A phenylalanine on a strand, next to a helix bearing methionine and leucine, marks this site on the L-amino acid N-acetyltransferase AaaT from Psychrobacter. The binder is a nanobody, numbered sequentially along its chain. All structures and outcomes here are predictions, plausible but unverified by experiment.

Target: MFCIRKAHSKDFADIAHIHCKSWHDAYLNLLPKSYINNKNNLSEKTKMWQELINHPDVIIWIAYDANHKSLGFIGYFTKNNSYEITTLYVLSEYHGLGIGSKLMKRSLQAILSFNINANFYLWVLEDNAPAIHFYKKFGFVCNGEKSEEDYKDTQIVDIKMIKKMKIYPTQGFE

Starting binder: QVQLQESGGGLVQPGGSLRLSCAASGTRSSRRLMGWYRQAPGKERELVASIINYDSTRYAESVEGRFTISRDNVKNTLYLQMNSLKPEDTAMYYCRDIWQGSWGQGTQVTVSS

In silico complex, binder last:
């Protein structure tokens, strides 16, 4: 069983650990190993999250178990009806338990309680079909925007997905 | 990779002001979390100010109330307004895209009479 709560400033290390490990596991077969090794440094992610978690426009929700182990998190930026989901990660050994879906639902519900006209967007690796399928289940659609990065002899392509919201009813989850 | 170029450093008397600029160029990247760092001789590089979007800002205690970080998304430029400068603010100042991990080359700020 797992619960969801809003992150506290002390959670930055757990978030960095989940981010670093889950990023590695998700992209091991999608990105060059040297790119992963260059971008996925735990010490640097820890410093980044220590700074991010204290910004007023950063919201993070954490999933945790009965032993208070952090299992996954969702992070997003809030500003002017525009909400970027920047990160959604669950430790790979805890996949298939609905944690990612509950994190997504909690973040959408929290935003709708204050802003019925909220717009959501995210960027996702073009080749990450499982993640794209997951976001489509929550009403995200590709809008044609891409972000390209050249790395050695490869091109890394992120695509933008968008969702508009008016009212999101509060209800139990399944 | 994004290339970052700082400008606006120089020599200034105590109590004076400077405005640093950081122009981003090259491959497009998200400007999710940007910051200014400084490194005094013999010291480690330290974060001075950081910003998300247009106005979600944080400051080191030593500069709060005197420095202001801001950005212009049309010009793709990050700024640091430095007022009431002290000799202790003497350092090389670096712009950083913290989310992507990219660094600028730095601009020297020297505060002395």
């Amino acid at each position: 069983m797992f619960c969801i709560r809003k992150a506290h400033s002390k959670d930055f290390a757990d978030i960095a650990h989940i981010h670093c490990k889950s990023w590695h596991d998700a992209y091991l077969n999608l990105l060059p190993k040297s790119y992963i090794n260059n971008k996925n440094n735990l010490s640097e992610k820890t410093k980044m999250w220590q700074e991010l978690i204290n910004h007023p426009d950063v919201i993070i929700w954490i999933a945790y178990d009965a032993n208070h182990k952090s299992l996954g998190f969702i992070g997003y930026f809030t500003k002017n009806n525009s909400y970027e989901i920047t990160t959604l990660y669950v430790l790979s050994e805890y996949h298939g338990l609905g944690i990612g879906s509950k994190l997504m639902k909690r973040s959408l519900q929290a935003i709708l309680s204050f802003n019925i006209n909220a717009n959501f967007y995210l960027w996702v690796l073009e080749d990450n079909a499982p993640a794209i399928h997951f976001y489509k289940k929550f009403g995200f659609v590709c809008n044609g925007e891409k972000s390209e990065e050249d790395y050695k002899d490869t091109q890394i392509v992120d695509i933008k997905m968008i969702k508009k919201m008016k009212i999101y009813p509060t209800q139990g989850f399944e | 990779q994004v290339q970052l170029q700082e400008s606006g450093g120089g020599l200034v008397q105590p109590g004076g002001s400077l405005r640093l600029s950081c122009a981003a160029s090259g491959t497009r990247s998200s400007r999710r979390l940007m910051g200014w760092y400084r490194q005094a001789p013999g010291k480690e590089r330290e974060l001075v100010a950081s910003i998300i979007n247009y106005d979600s800002t944080r400051y080191a205690e030593s500069v709060e109330g005197r420095f202001t970080i801001s950005r212009d998304n049309v010009k793709n430029t990050l700024y640091l307004q430095m007022n009431s400068l002290k000799p202790e603010d003497t350092a090389m100042y670096y712009c950083r895209d913290i989310w992507q991990g990219s660094w600028g080359q730095g601009t020297q700020v020297t505060v002395s009479s």

Every change is to the binder, and each trial is compared with the parent sequence, the best design so far.

Problem: What would you expect from Ile52 to Leu and Gln100 to Arg?

Solution: Expect weaker binding. In CDR2, Leu52 trades target Leu52 for Asp57, while CDR3's Arg100 gains a salt bridge to target Glu149. Binder Arg32 leaves target Phe77, but the contacts offer no clear explanation.

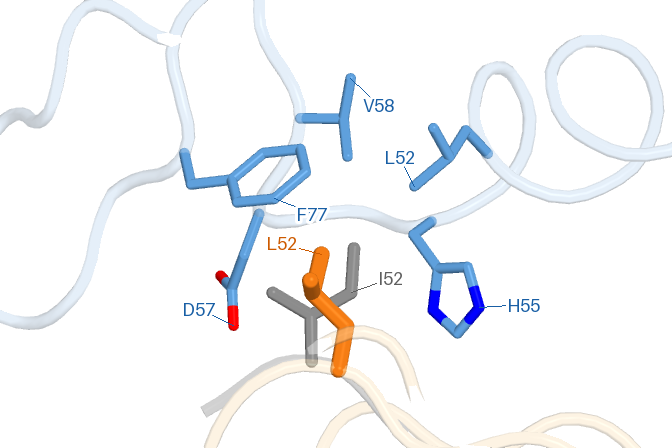
Ile52 to Leu near target Leu52, His55 and Phe77, with the old side chain gray, the new orange and the target blue. These views use one predicted model apiece and draw its polar contacts as dashes; some don't hold up in repeat predictions, and the text doesn't count them.

Problem: Would Thr27 to Arg, Asp55 to Lys and Trp99 to Asn improve the binder?

Solution: Probably not; it looks far worse, with no reliable placement. The parent's Trp99 packs against target Met48, Leu52, Phe77, Thr86 and Thr87, a surface small, polar asparagine seems unlikely to cover. Lys55 also reverses a charge that pairs with target Lys79.

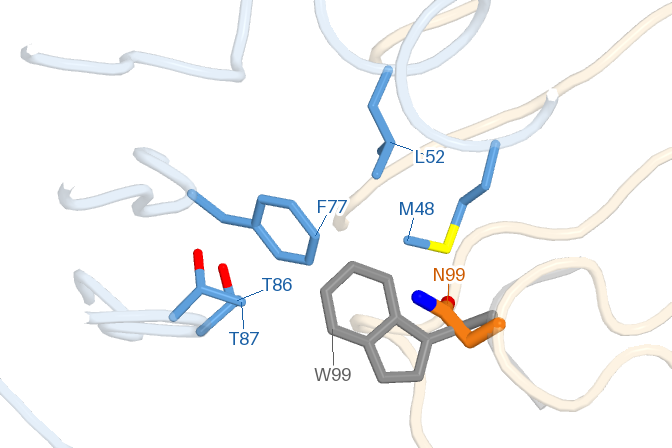
Trp99 to Asn, overlaid on the parent's pose, near target Met48, Leu52 and Phe77.

Problem: Do Arg32 to Pro and Arg58 to Lys weaken or strengthen the association?

Solution: They are predicted to weaken it. In CDR1, Pro32 keeps target Phe77 but loses the Glu84 salt bridge. Lys58 still pairs with target Glu51 but leaves Asn54 and His55, and the binder shifts.

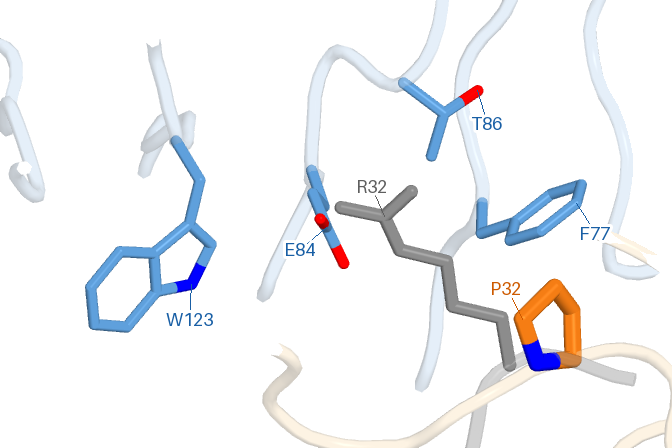
Arg32 to Pro near target Phe77 and Glu84.

Problem: Is affinity gained or lost with Asn53 to Leu, Tyr54 to Ser and Gln100 to Arg?

Solution: A gain is predicted, and this becomes the parent sequence. Leu53 packs on target Phe77, which asparagine only grazed. Ser54 hydrogen-bonds to target Asp57, where tyrosine had no stable partner. Arg100 makes little contact, so the CDR2 pair may matter most.

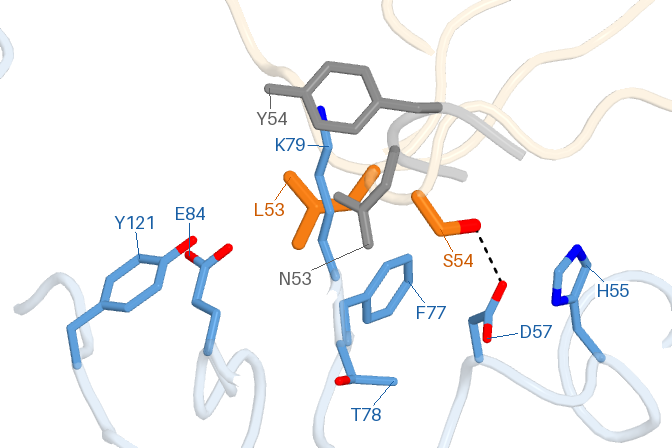
Asn53 to Leu and Tyr54 to Ser near target Asp57 and Phe77.

Problem: What should follow from Thr27 to Glu, Arg32 to Trp and Ser102 to Pro?

Solution: Expect much weaker binding. Trp32 keeps target Phe77 but gives up Thr86 and the Glu84 salt bridge. Pro102, lacking a hydroxyl, loses the hydrogen bond to target Lys39. Glu27 adds little contact.

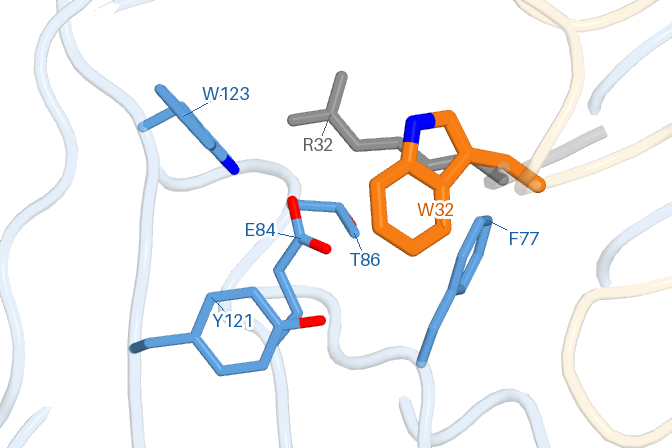
Arg32 to Trp near target Phe77, Glu84 and Thr86.

Problem: Would Leu33 to Met, Ser54 to Asn and Asp55 to Lys help?

Solution: Probably not; it looks worse. Met33 extends its packing from target Leu52 to Met48 and Glu51. However, Asn54 lets go of target Asp57 and Lys55 cannot pair with target Lys79, losses that may outweigh the packing.

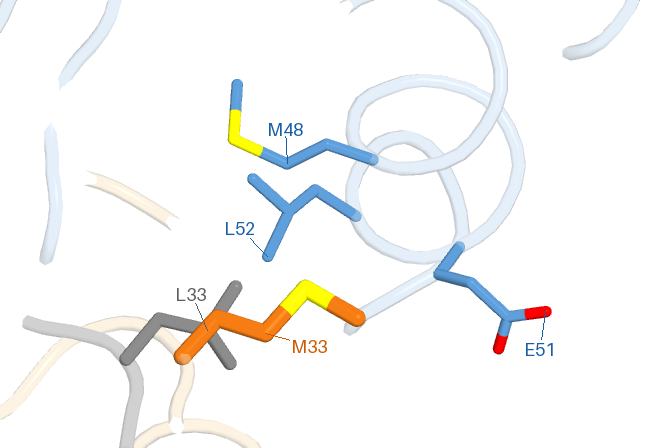
Leu33 to Met near target Met48, Glu51 and Leu52.

Problem: Do Met34 to Leu, Ser54 to Val and Arg58 to Lys loosen or tighten binding?

Solution: They loosen it greatly in the model. Valine cannot replace serine's hydrogen bond to target Asp57. Lys58 forms a salt bridge with target Glu51 but loses its backbone and His55. Position 34 stays off the interface.

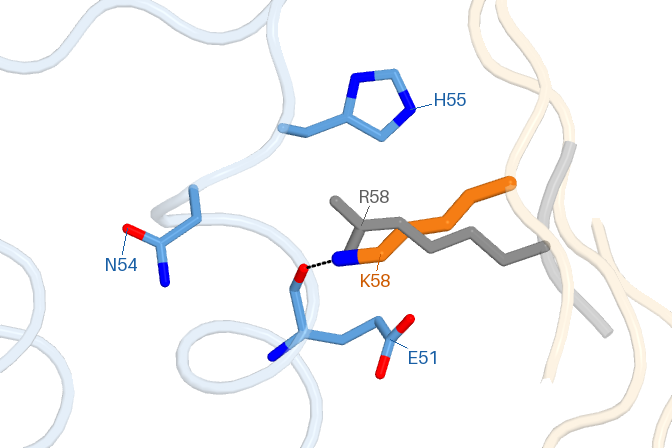
Arg58 to Lys near target Glu51 and His55.

Problem: How does affinity respond to Ser50 to Asp, Asp55 to Leu and Gly101 to Asp?

Solution: A large loss is predicted, and the binder's position becomes uncertain. Asp50 puts an acid where serine hydrogen-bonded to target Glu51, inviting repulsion, and Leu55 removes the partner of target Lys79. Either could contribute.

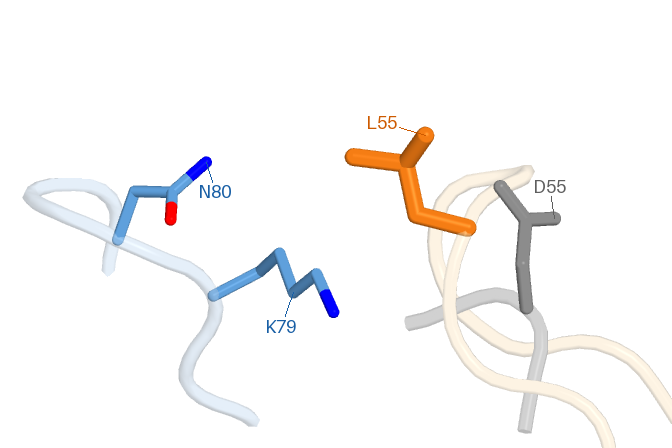
Asp55 to Leu near target Lys79 and Asn80.

Problem: What would you expect from Leu33 to Tyr and Ile52 to Leu?

Solution: Expect stronger binding; both changes enter the parent sequence. Tyr33 covers target Met48 as well as Leu52, and binder Leu52 adds target Phe77 to His55. Broader nonpolar packing plausibly offsets binder Ser50's lost hydrogen bond to target Glu51.

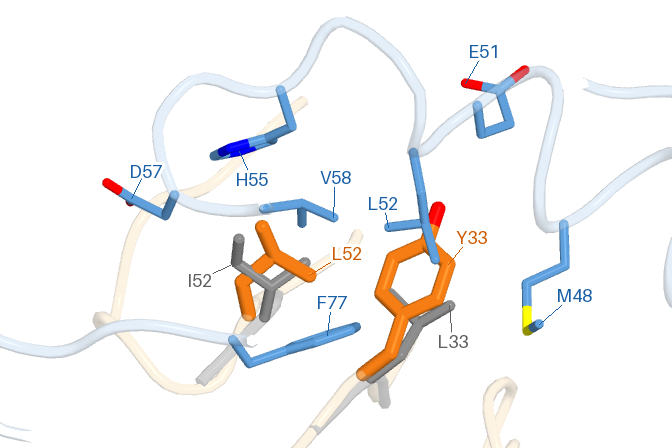
Ile52 to Leu and Leu33 to Tyr near target Met48, Leu52, His55 and Phe77.

Problem: Would Leu53 to Trp, Ile98 to Trp and Arg100 to Asp make a better binder?

Solution: Probably not; it looks far worse. Both tryptophans make new contacts, Trp53 around target Phe77 and Trp98 on target Met48, but binder Tyr33 and Ser54 lose packing, perhaps through crowding. Asp100 swaps the salt bridge with target Glu149 for one with Lys39.

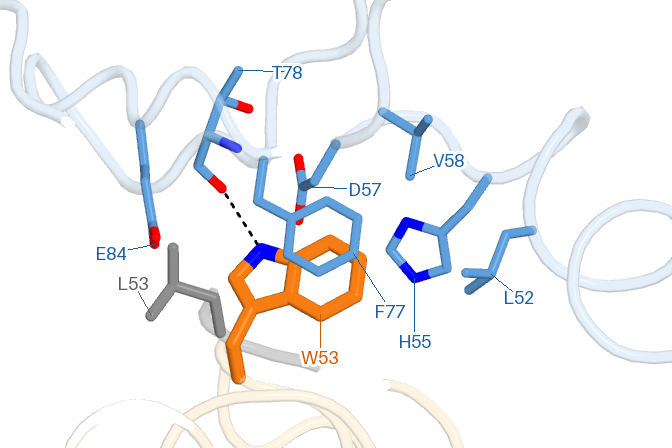
Leu53 to Trp near target Asp57, Phe77 and Thr78.

Problem: Do Leu53 to Trp and Trp99 to Met weaken or strengthen the association?

Solution: They are predicted to weaken it sharply. Met99 keeps target Met48 and Phe77 but abandons His19, Trp49, Leu52, Thr86 and Thr87, suggesting that this pocket needs a broad ring. Trp53, which again reaches the backbone of target Thr78, may share the blame.

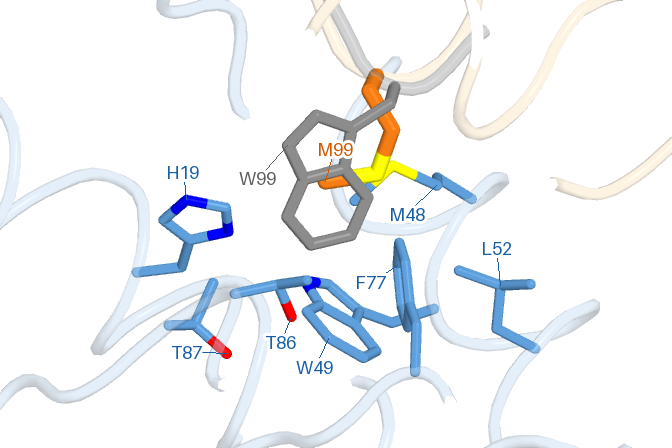
Trp99 to Met near target His19, Met48, Trp49 and Phe77.

Problem: Is affinity gained or lost with Ser54 to Asp and Ser102 to Ala?

Solution: The predicted loss is large. Asp54 replaces a hydrogen bond to target Asp57 with a likely repulsion, and neighboring binder Asp55 loses its salt bridge. Ala102 drops the hydrogen bond to target Lys39.

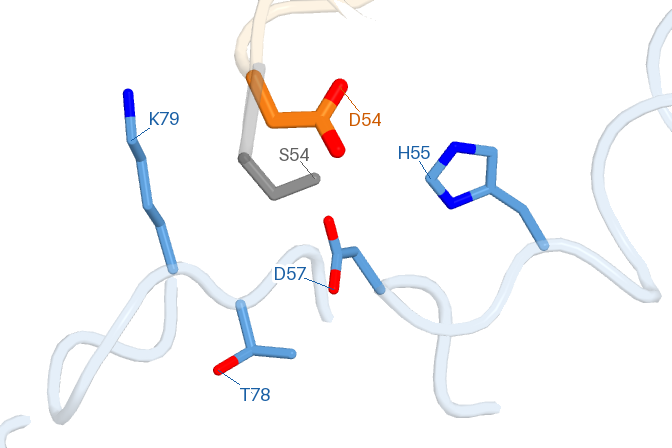
Ser54 to Asp near target Asp57 and Lys79.

Problem: What should follow from Ser54 to Lys and Arg100 to Asp?

Solution: Expect much weaker binding. Despite its complementary charge, Lys54 fails to engage target Asp57, perhaps because it is too long. Asp100 again leaves target Glu149 for Lys39.

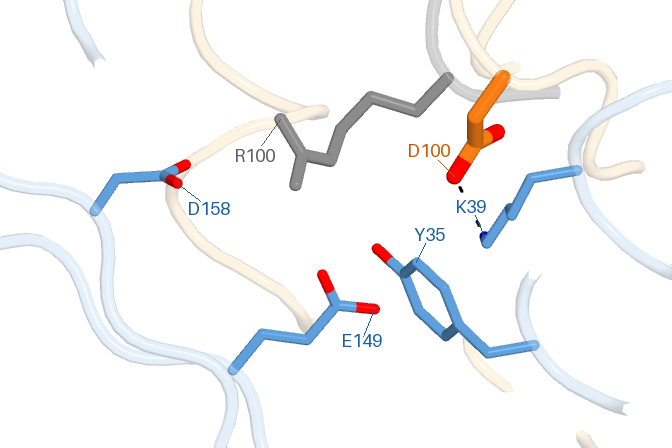
Arg100 to Asp near target Lys39 and Glu149.

Problem: Would Gly26 to Tyr, Arg32 to Ile and Gly101 to Asn help?

Solution: Probably yes, and this becomes the parent sequence. Where the glycines had no stable contacts, Tyr26 packs on target Glu149 and Asn101 on target Glu44. Binder Arg100 also gains target Asp158. Ile32 keeps only target Phe77, so the Glu84 salt bridge appears dispensable here.

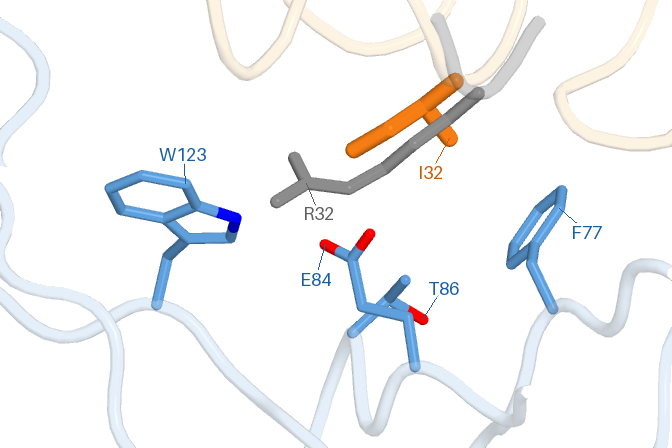
Arg32 to Ile near target Phe77 and Glu84.

Problem: Do Ser54 to Tyr and Trp99 to Leu loosen or tighten binding?

Solution: They loosen it greatly in the model. Leu99 retains only target Met48, so hydrophobicity alone seems insufficient in this pocket. Tyr54 rests on target Lys79 and forfeits the Asp57 hydrogen bond.

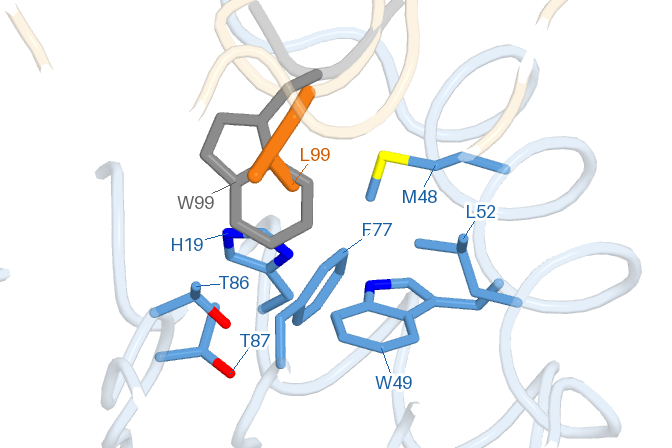
Trp99 to Leu near target Met48, Trp49 and Phe77.

Problem: How does affinity respond to Tyr26 to Phe, Ser54 to Asn and Ser56 to Thr?

Solution: A loss is predicted. This time Asn54 keeps the hydrogen bond to target Asp57. Phe26 slips off target Glu149 and Thr56 loses serine's hydrogen bond to target His55, either of which could explain the drop.

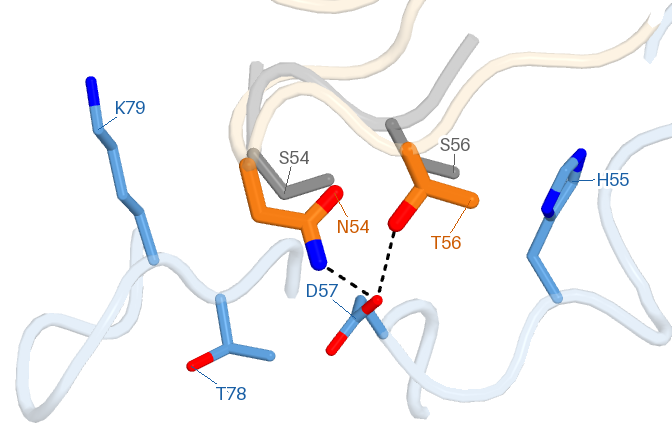
Ser54 to Asn and Ser56 to Thr near target His55 and Asp57.

Problem: What would you expect from Arg28 to Tyr, Leu52 to Tyr and Leu53 to Arg?

Solution: Expect much weaker binding. Tyr28 loses target Trp123 and Ser147, and Arg53 trades packing on target Phe77 for a salt bridge with Glu84. Tyr52 packs more widely, but may displace binder Ile32 and Ser56, which both lose contacts.

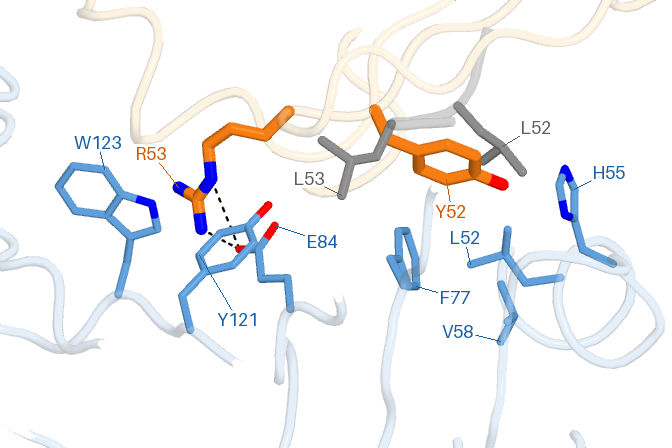
Leu52 to Tyr and Leu53 to Arg near target His55, Phe77 and Glu84.

Problem: Would Ser54 to Lys, Ile98 to Val and Arg100 to His improve the binder?

Solution: Probably not; it looks far worse. Shorter and mostly uncharged, His100 loses arginine's links to target Tyr35, Glu149 and Asp158. Lys54 again misses target Asp57, while Val98 preserves packing on target Met48.

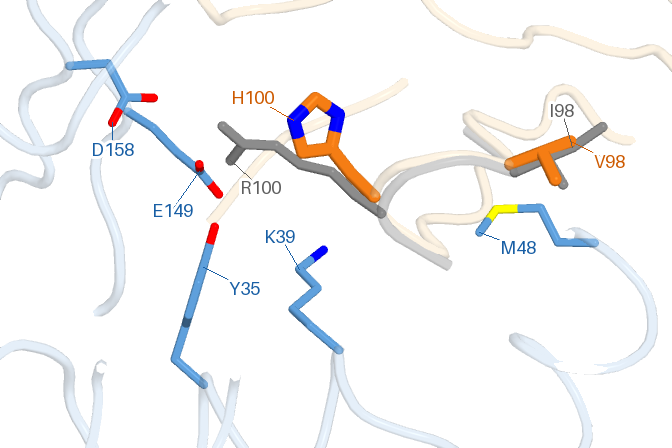
Arg100 to His and Ile98 to Val near target Tyr35, Met48, Glu149 and Asp158.

The best design comes from the trial introducing Tyr26, Ile32 and Asn101, and also carries Tyr33, Leu52, Leu53, Ser54 and Arg100 from earlier trials. It is predicted to bind far better than the start, with a confidently modelled interface.

Final binder: QVQLQESGGGLVQPGGSLRLSCAASYTRSSRIYMGWYRQAPGKERELVASILLSDSTRYAESVEGRFTISRDNVKNTLYLQMNSLKPEDTAMYYCRDIWRNSWGQGTQVTVSS

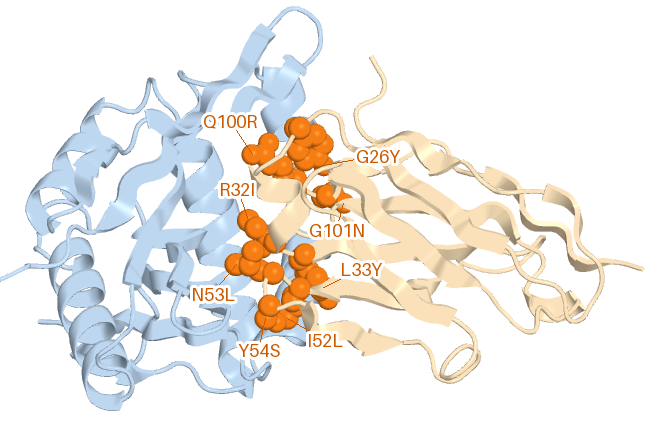
The final complex, with the target pale blue, the binder pale orange and side chains that differ from the start as orange spheres.

Because the changes come in groups, individual credit remains an inference. The predictions favor a nonpolar core: binder Trp99 in the pocket formed by target His19, Met48, Trp49, Phe77, Thr86 and Thr87, aliphatic Ile32 and Leu53 against target Phe77, and Tyr33 over target Met48 and Leu52.

Around it, they favor small hydroxyl side chains, with binder Ser54, Ser56 and Ser102 meeting target Asp57, His55 and Lys39, respectively. Charges should be complementary: binder Asp55 with target Lys79, Arg58 with target Glu51, and Arg100 with target Glu149 and Asp158. Binder Tyr26 and Arg28 extend the interface to target Glu149 and Trp123.

The predictions disfavor variants that shrink binder Trp99, put tryptophan or arginine at 53, replace Ser54, introduce an acid at 50, or remove the charge at 55 or 100.